Student: The target is a bacterial protein containing an RNA polymerase sigma-70 domain. Its sequence is: MDHILDGLKPREQQVIRERYGFSDNREKTLEEVGSMLGVTRERVRQIESKALKKLRTRLKAKKFVM

The starting binder is an antibody Fv: VH: QVQLQESGPGLVKPSETLSLTCTVSGGSIDNSDYWWGWIRQPPGKGLEWIGSINDVGNTSYNPSLKSRVTISVDTSKNQFSLKMNSMTAADTAVYYCARLEEPDYPGPTIISILYVDYWGQGTLVTVSS VL: QSALTQPPSVSGAPGQRVAISCTGSSAIVKTLGPVHWYQQLPRTAPKLLIYGNDKRPSGVPDRFSGSQSGTSASLVITGLQPEDEADYFCQSFLESLDRIVFGTGTKVTVL

Backbone model:
Amino acid sequence: MDHILDGLKPREQQVIRERYGFSDNREKTLEEVGSMLGVTRERVRQIESKALKKLRTRLKAKKFVM
Amino acid sequence: QVQLQESGPGLVKPSETLSLTCTVSGGSIDNSDYWWGWIRQPPGKGLEWIGSINDVGNTSYNPSLKSRVTISVDTSKNQFSLKMNSMTAADTAVYYCARLEEPDYPGPTIISILYVDYWGQGTLVTVSS
Amino acid sequence: QSALTQPPSVSGAPGQRVAISCTGSSAIVKTLGPVHWYQQLPRTAPKLLIYGNDKRPSGVPDRFSGSQSGTSASLVITGLQPEDEADYFCQSFLESLDRIVFGTGTKVTVL
Repeated sequence: MDHILDGLKPREQQVIRERYGFSDNREKTLEEVGSMLGVTRERVRQIESKALKKLRTRLKAKKFVM
Repeated sequence: QVQLQESGPGLVKPSETLSLTCTVSGGSIDNSDYWWGWIRQPPGKGLEWIGSINDVGNTSYNPSLKSRVTISVDTSKNQFSLKMNSMTAADTAVYYCARLEEPDYPGPTIISILYVDYWGQGTLVTVSS
Repeated sequence: QSALTQPPSVSGAPGQRVAISCTGSSAIVKTLGPVHWYQQLPRTAPKLLIYGNDKRPSGVPDRFSGSQSGTSASLVITGLQPEDEADYFCQSFLESLDRIVFGTGTKVTVL
């Protein structure tokens, strides 16, 4: 089974799971995730931005294979 | 092998803007695994990080320089650039472009690390009144 | 002041062991993350020597080793050779501050 997040680094997966409610069904703000990880909201935004680009690329690649 | 090459003027007048470009060969700047950075070294002194940019245009800057620094990327030319306003004699230094790895570091808590795996050869920029 | 402090110089005879410390400033560094080390031979660009405290890139001799304990990291050179005469810099990413910081630098002299 192909999990969409498997191509992301563990840190990127952690950020995506918290931001979009995968862990506890509650989408967290950048500030909340920053507090959880001990980093700034800007750092969380940067990690998320990179992760979303990777996910978009993977989804396009899967479309062409399917 | 990846190679990084700085280009730009070696002499800048006080109060003017420094503009440097780094050309990347042997690899793509659009690779999401890396940040691309500028680091300087005044003659006979230590290394100072100026700032970094990634493939999606996220930037991080040294707080002491942030107000006068802009870093940009041009993926179509495989280049990234530094602009630094209001140059003074204290800004005379060798300027390096750099590629930075950003892996996860294992441990009780996962953290990100950033280190330079490739340096350019460096270019001396002199600010002369 | 500097976030990461190194001794200005260390020296040793060929074949000896030298160690270089890299210490986080208590005023700026609350937790020293993993430390990386660079060698800068005279009139050249720095080169990655150690990353993630203790990992050597391909091509770096095993006489170079690194470690971290508490708020201090150490680079050790065993079997010191004349070509090891260079400047050495530590570096860390202070992720909570979104800052890359370099140590003050250490000149290694081979006697």

Where do they meet?

Tutor: At a largely helical site rich in lysine and arginine. Target residues carry no prefix, while H: and L: mark the binder's heavy and light chains, each numbered sequentially. CDR-H1 and CDR-H2 face Q46, K50 and K53, while CDR-H3 and CDR-L3 cover K9, R11 and R43. All structures and binding effects here are computed estimates, untested by experiment.

Student: Is H:E102→K/H:I110→D predicted to strengthen or weaken binding?

Tutor: To weaken it greatly. In the parent, meaning the best design so far, H:E102 forms a salt bridge with R43 and H:I110 lies against R11. The variant has no reliable modelled pose. Placing lysine near R43 plausibly causes repulsion, but either CDR-H3 substitution could be responsible.

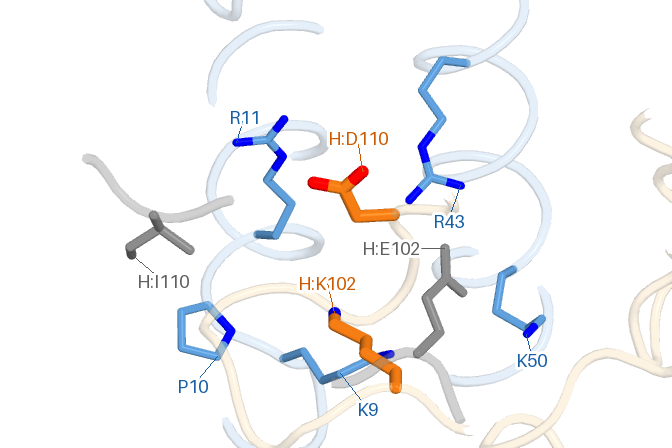
H:E102→K/H:I110→D is overlaid on the parent's pose near K9, R11 and R43, with old side chains gray, new ones orange and target residues blue. Each close-up shows one of several predicted models, with close polar atoms joined by dashes; a bond that most other predictions lack is treated as absent in the text.

Student: Does H:I111→V weaken the interaction?

Tutor: No, the predicted interaction is essentially unaffected, and the parent stays. Both side chains only graze R11 from CDR-H3, so losing one carbon appears to cost little.

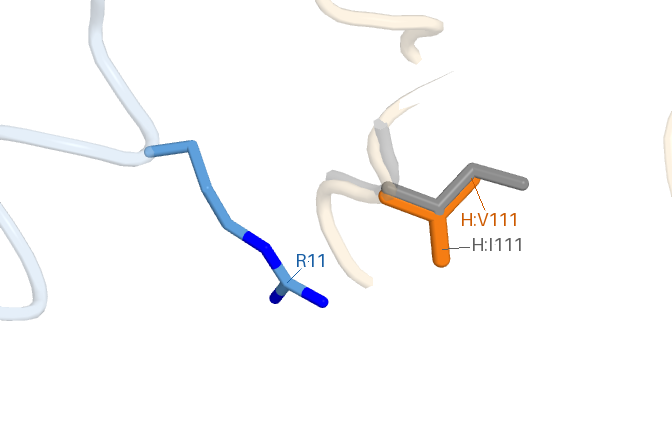
H:I111→V is shown beside R11.

Student: What would you expect from H:V56→K/H:I111→D?

Tutor: Expect much weaker binding. H:V56 in CDR-H2 originally rests against K53, and H:I111 skims R11, but the variant cannot be placed with confidence. Lysine may repel K53, and aspartate may unsettle CDR-H3; their effects aren't separated here.

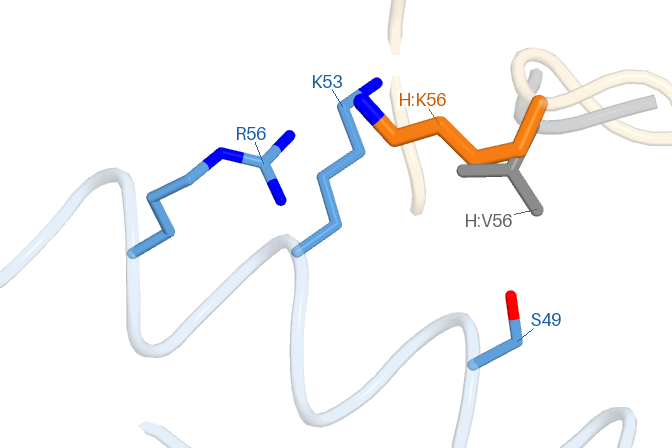
H:V56→K is overlaid on the parent's pose near S49, K53 and R56.

Student: Would leaving H:S32→D off a test panel mean missing a better binder?

Tutor: No, it is predicted to bind about the same and isn't adopted. Like serine, this CDR-H1 aspartate contacts K50 and K54 and hydrogen-bonds to K50 through its backbone. Despite the neighbouring lysines, the added charge yields no salt bridge.

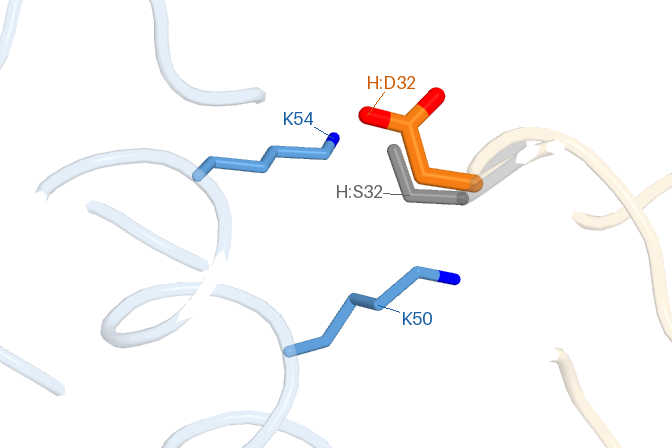
H:S32→D is shown with K50 and K54.

Student: Would H:I111→G/L:S96→G count as affinity-maturing?

Tutor: No, it sharply erodes predicted affinity. H:I111 only brushes R11, as L:S96 does G38, V39 and T40, yet no dependable pose remains after the change. Such light contacts don't explain the loss. Perhaps the glycines make CDR-H3 and CDR-L3 too flexible.

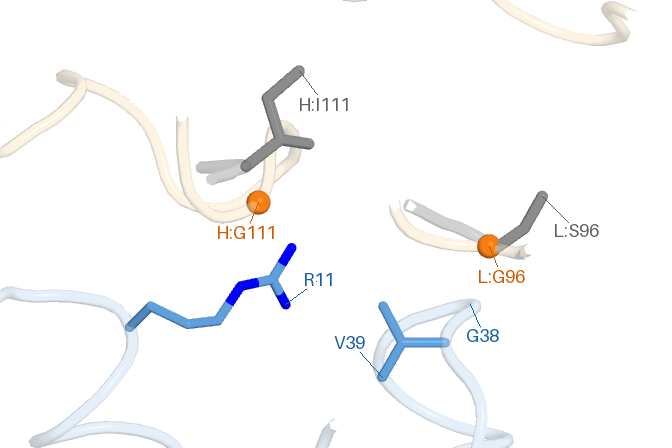
H:I111→G/L:S96→G is shown with R11, G38 and V39.

Student: Does binding survive L:F93→M intact?

Tutor: No, predicted binding weakens severely. The CDR-L3 phenylalanine lies against R43, whereas the methionine variant finds no convincing pose. A flat, rigid ring probably supports that arginine, or the surrounding loop, better than a flexible chain does.

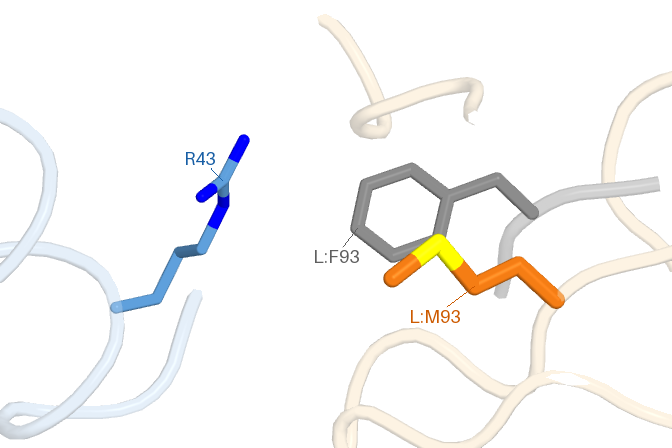
L:F93→M is shown beside R43.

Student: Is H:N54→D predicted to strengthen or weaken binding?

Tutor: To strengthen it, and this variant becomes the parent. The CDR-H2 asparagine already sits against K50. Aspartate has nearly the same shape, so it keeps that contact while adding a salt bridge, the likely source of the gain. H:E102 also pairs with K50 now, and H:D104 meets P10, although H:S32 and H:D55 lose their packing against K50.

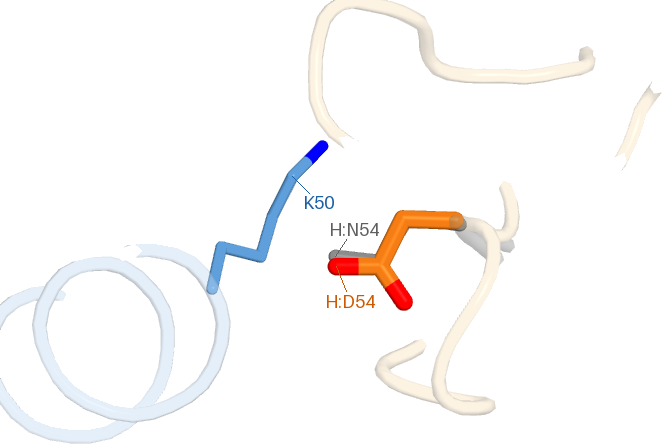
H:N54→D is shown beside K50.

Student: Does H:D54→G/H:D104→G weaken the interaction?

Tutor: Yes, the modelled interaction is far weaker. H:G54 gives up the salt bridge to K50, and H:G104 loses the packing against P10 and R11 and the hydrogen bond to R11's backbone. H:E102 also loses salt bridges to K9 and K50. Both ends of the interface suffer, so neither substitution can take all the blame.

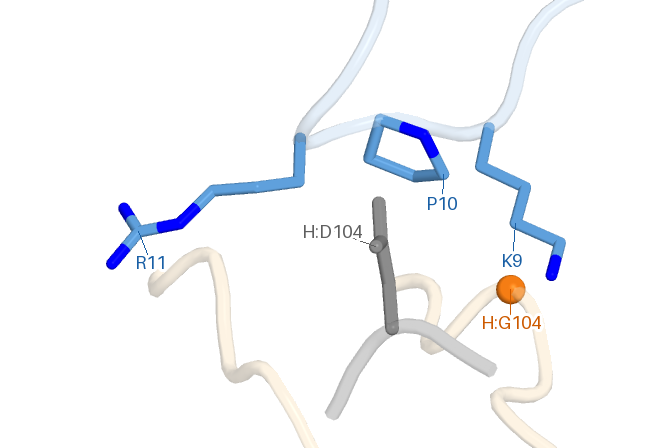
H:D104→G is shown with K9, P10 and R11.

Student: What would you expect if H:Y115→P were tested?

Tutor: Much weaker binding, most likely. Neither residue makes a lasting contact with the target, yet H:D104 loses its hold on R11 and H:E102 its salt bridge to K9. Proline restricts the backbone and replaces a large ring, so it may reshape CDR-H3 from a distance.

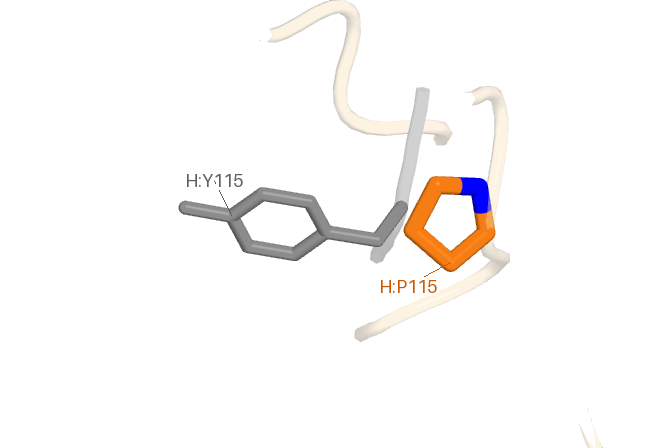
H:Y115→P is shown with no target residue close enough to draw.

Student: If I skip H:T59→I/H:S112→D, do I miss a better binder?

Tutor: No, predicted binding declines steeply. H:D112 trades serine's hydrogen bond to R43 for salt bridges with R11 and R43. However, H:I59 lacks threonine's backbone hydrogen bond to Q46, and H:D104 lets go of R11. The new acid may compete for R11, though its effect isn't isolated.

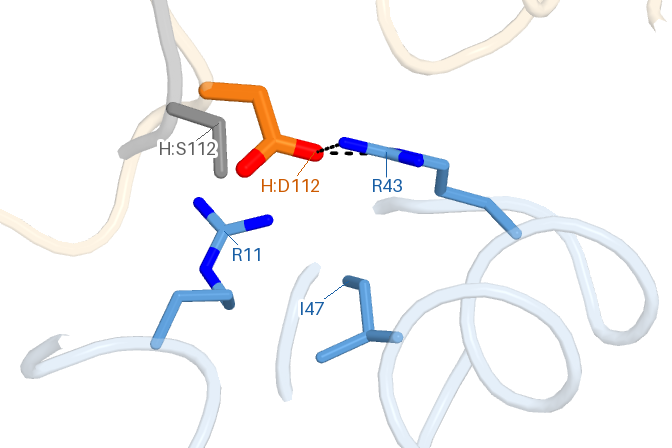
H:S112→D is shown with R11, R43 and I47.

Student: Would H:V56→D be considered affinity-maturing?

Tutor: No, computed affinity falls a long way. Valine's packing against K53 gives way to a salt bridge, while H:E102 loses its bridges to K9 and K50. K53 already pairs with H:D30 and H:D55, so another acid may crowd the region with negative charge while removing a useful nonpolar contact.

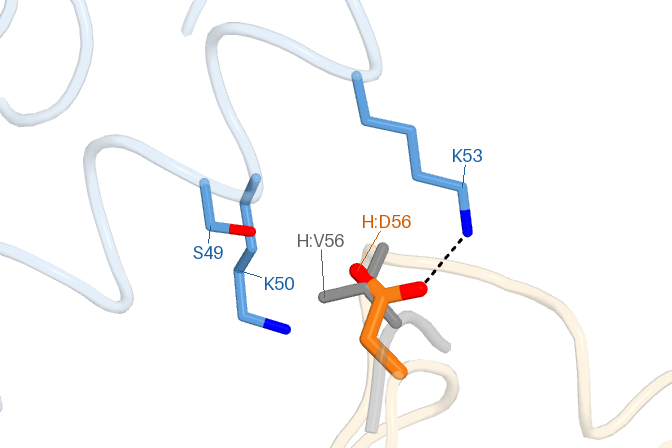
H:V56→D is shown with S49, K50 and K53.

Student: Does binding come through H:E102→W intact?

Tutor: No, it is predicted to weaken greatly. Tryptophan keeps the backbone hydrogen bond to K9 and presses against K9, I47 and K50, but forfeits glutamate's salt bridges with K9, R43 and K50. R43 also loses its hydrogen bond with H:S112 and its salt bridge with L:E95. Bulk seems a poor replacement for charge among these basic residues.

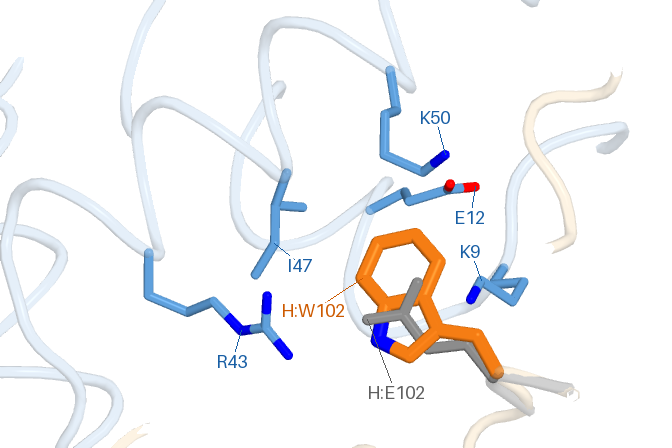
H:E102→W is shown with K9, R43, I47 and K50.

Student: Should H:D54→Q/H:D55→T strengthen or weaken binding?

Tutor: It is predicted to weaken it drastically. The aspartates form salt bridges with K50 and K53, which their neutral replacements hardly reach. H:D30 also parts from K53, and H:S32 loses its backbone hydrogen bond to K50. Together, these CDR-H2 acids appear to help hold the helix against CDR-H1 as well.

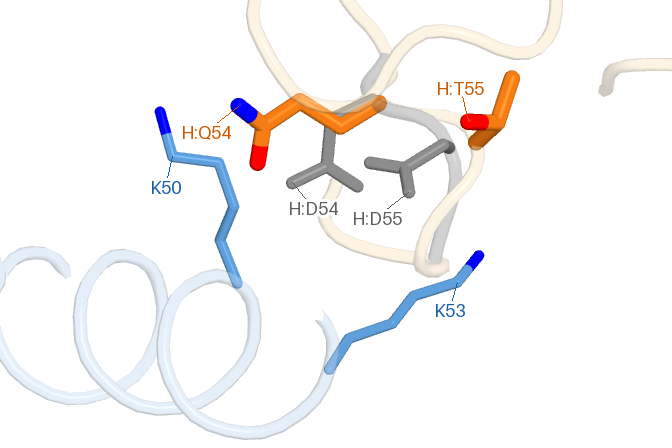
H:D54→Q/H:D55→T is shown with K50 and K53.

Student: Does L:F93→Y weaken the interaction?

Tutor: No, the computed interaction is about the same, so phenylalanine stays. Tyrosine preserves the contact with R43 and adds a hydrogen bond to it, without evident benefit. Set beside the methionine result, this suggests that the aromatic ring is what matters.

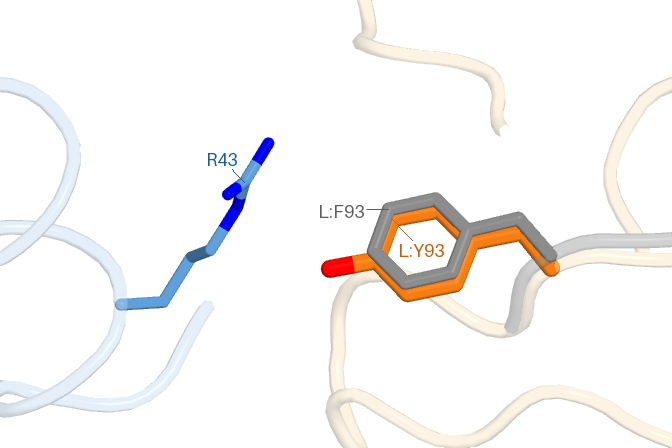
L:F93→Y is shown beside R43.

Student: What would you expect from H:P103→L/L:D98→N?

Tutor: Expect stronger binding, probably; both substitutions pass into the new parent. In CDR-L3, aspartate only skirts R43 and Q46, whereas asparagine settles against R43 and hydrogen-bonds to Q46. In CDR-H3, proline has no persistent contact, and leucine just reaches K9, whose salt bridge shifts from H:E102 to H:D33. The asparagine's contacts are suggestive, but replacing proline could also help the loop, so the credit belongs to the pair.

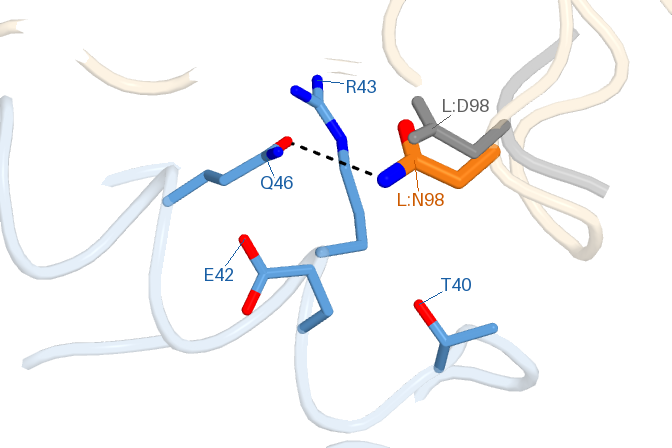
L:D98→N is shown with T40, E42, R43 and Q46.

Student: Would omitting H:D54→L/H:I110→F mean missing a better binder?

Tutor: No, predicted binding declines, and the parent stands. Leucine still touches K50 but cannot form aspartate's salt bridge, and H:D55 loses its own bridge to K50. Phenylalanine keeps the backbone hydrogen bond to R11 but leans on P10 instead of R11. H:D33 also comes near the like-charged E12. Lost charge pairing at K50 is a plausible cause, though either substitution may contribute.

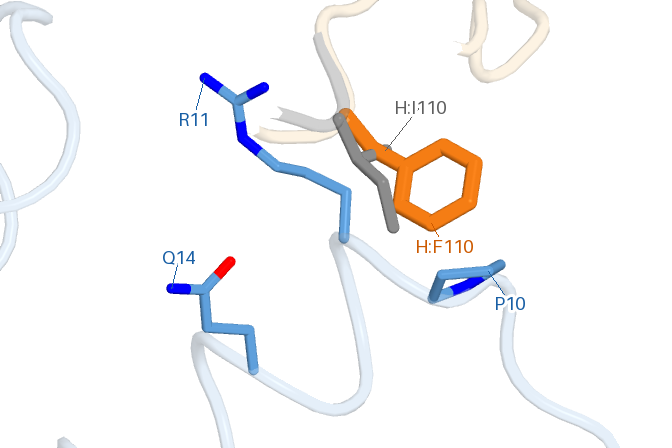
H:I110→F is shown with P10, R11 and Q14.

Student: Which design comes out best overall?

Tutor: The one carrying H:N54→D/H:P103→L/L:D98→N. It is predicted to bind far better than the starting design, with a confidently modelled interface. Its sequence is: VH: QVQLQESGPGLVKPSETLSLTCTVSGGSIDNSDYWWGWIRQPPGKGLEWIGSIDDVGNTSYNPSLKSRVTISVDTSKNQFSLKMNSMTAADTAVYYCARLEELDYPGPTIISILYVDYWGQGTLVTVSS VL: QSALTQPPSVSGAPGQRVAISCTGSSAIVKTLGPVHWYQQLPRTAPKLLIYGNDKRPSGVPDRFSGSQSGTSASLVITGLQPEDEADYFCQSFLESLNRIVFGTGTKVTVL

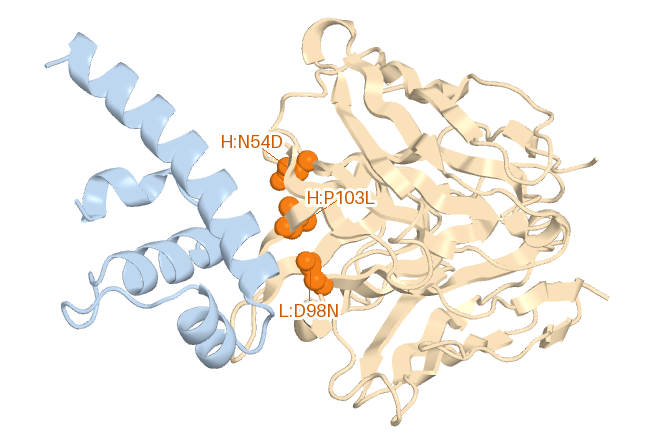
The whole final complex is shown with the target pale blue, the binder pale orange and the side chains that differ from the start as orange spheres.

Student: So what does this target want from a binder?

Tutor: The predictions favor precisely placed acids: H:D54 at K50, H:D55 between K50 and K53, and H:E102 between R43 and K50. H:D30, H:D33 and L:E95 extend that network, though no variant tests them directly.

They also favor uncharged partners alongside those acids: valine at H:56 against K53, and an aromatic ring at L:93 against R43. Q46 takes hydrogen bonds from H:N58, H:S60, L:N98 and the backbone of H:T59, with H:W35 resting against it. R11 is held by H:D104 and the nonpolar H:I110.

They disfavor replacing the central acids, and they caution against glycine or proline in CDR-H3 positions that seem to make little contact. Nor do they reward adding acid wherever the target is basic. An aspartate helps at H:54, where it preserves the packing and adds a salt bridge, makes little difference at H:32, and costs heavily at H:56, where it replaces a nonpolar contact.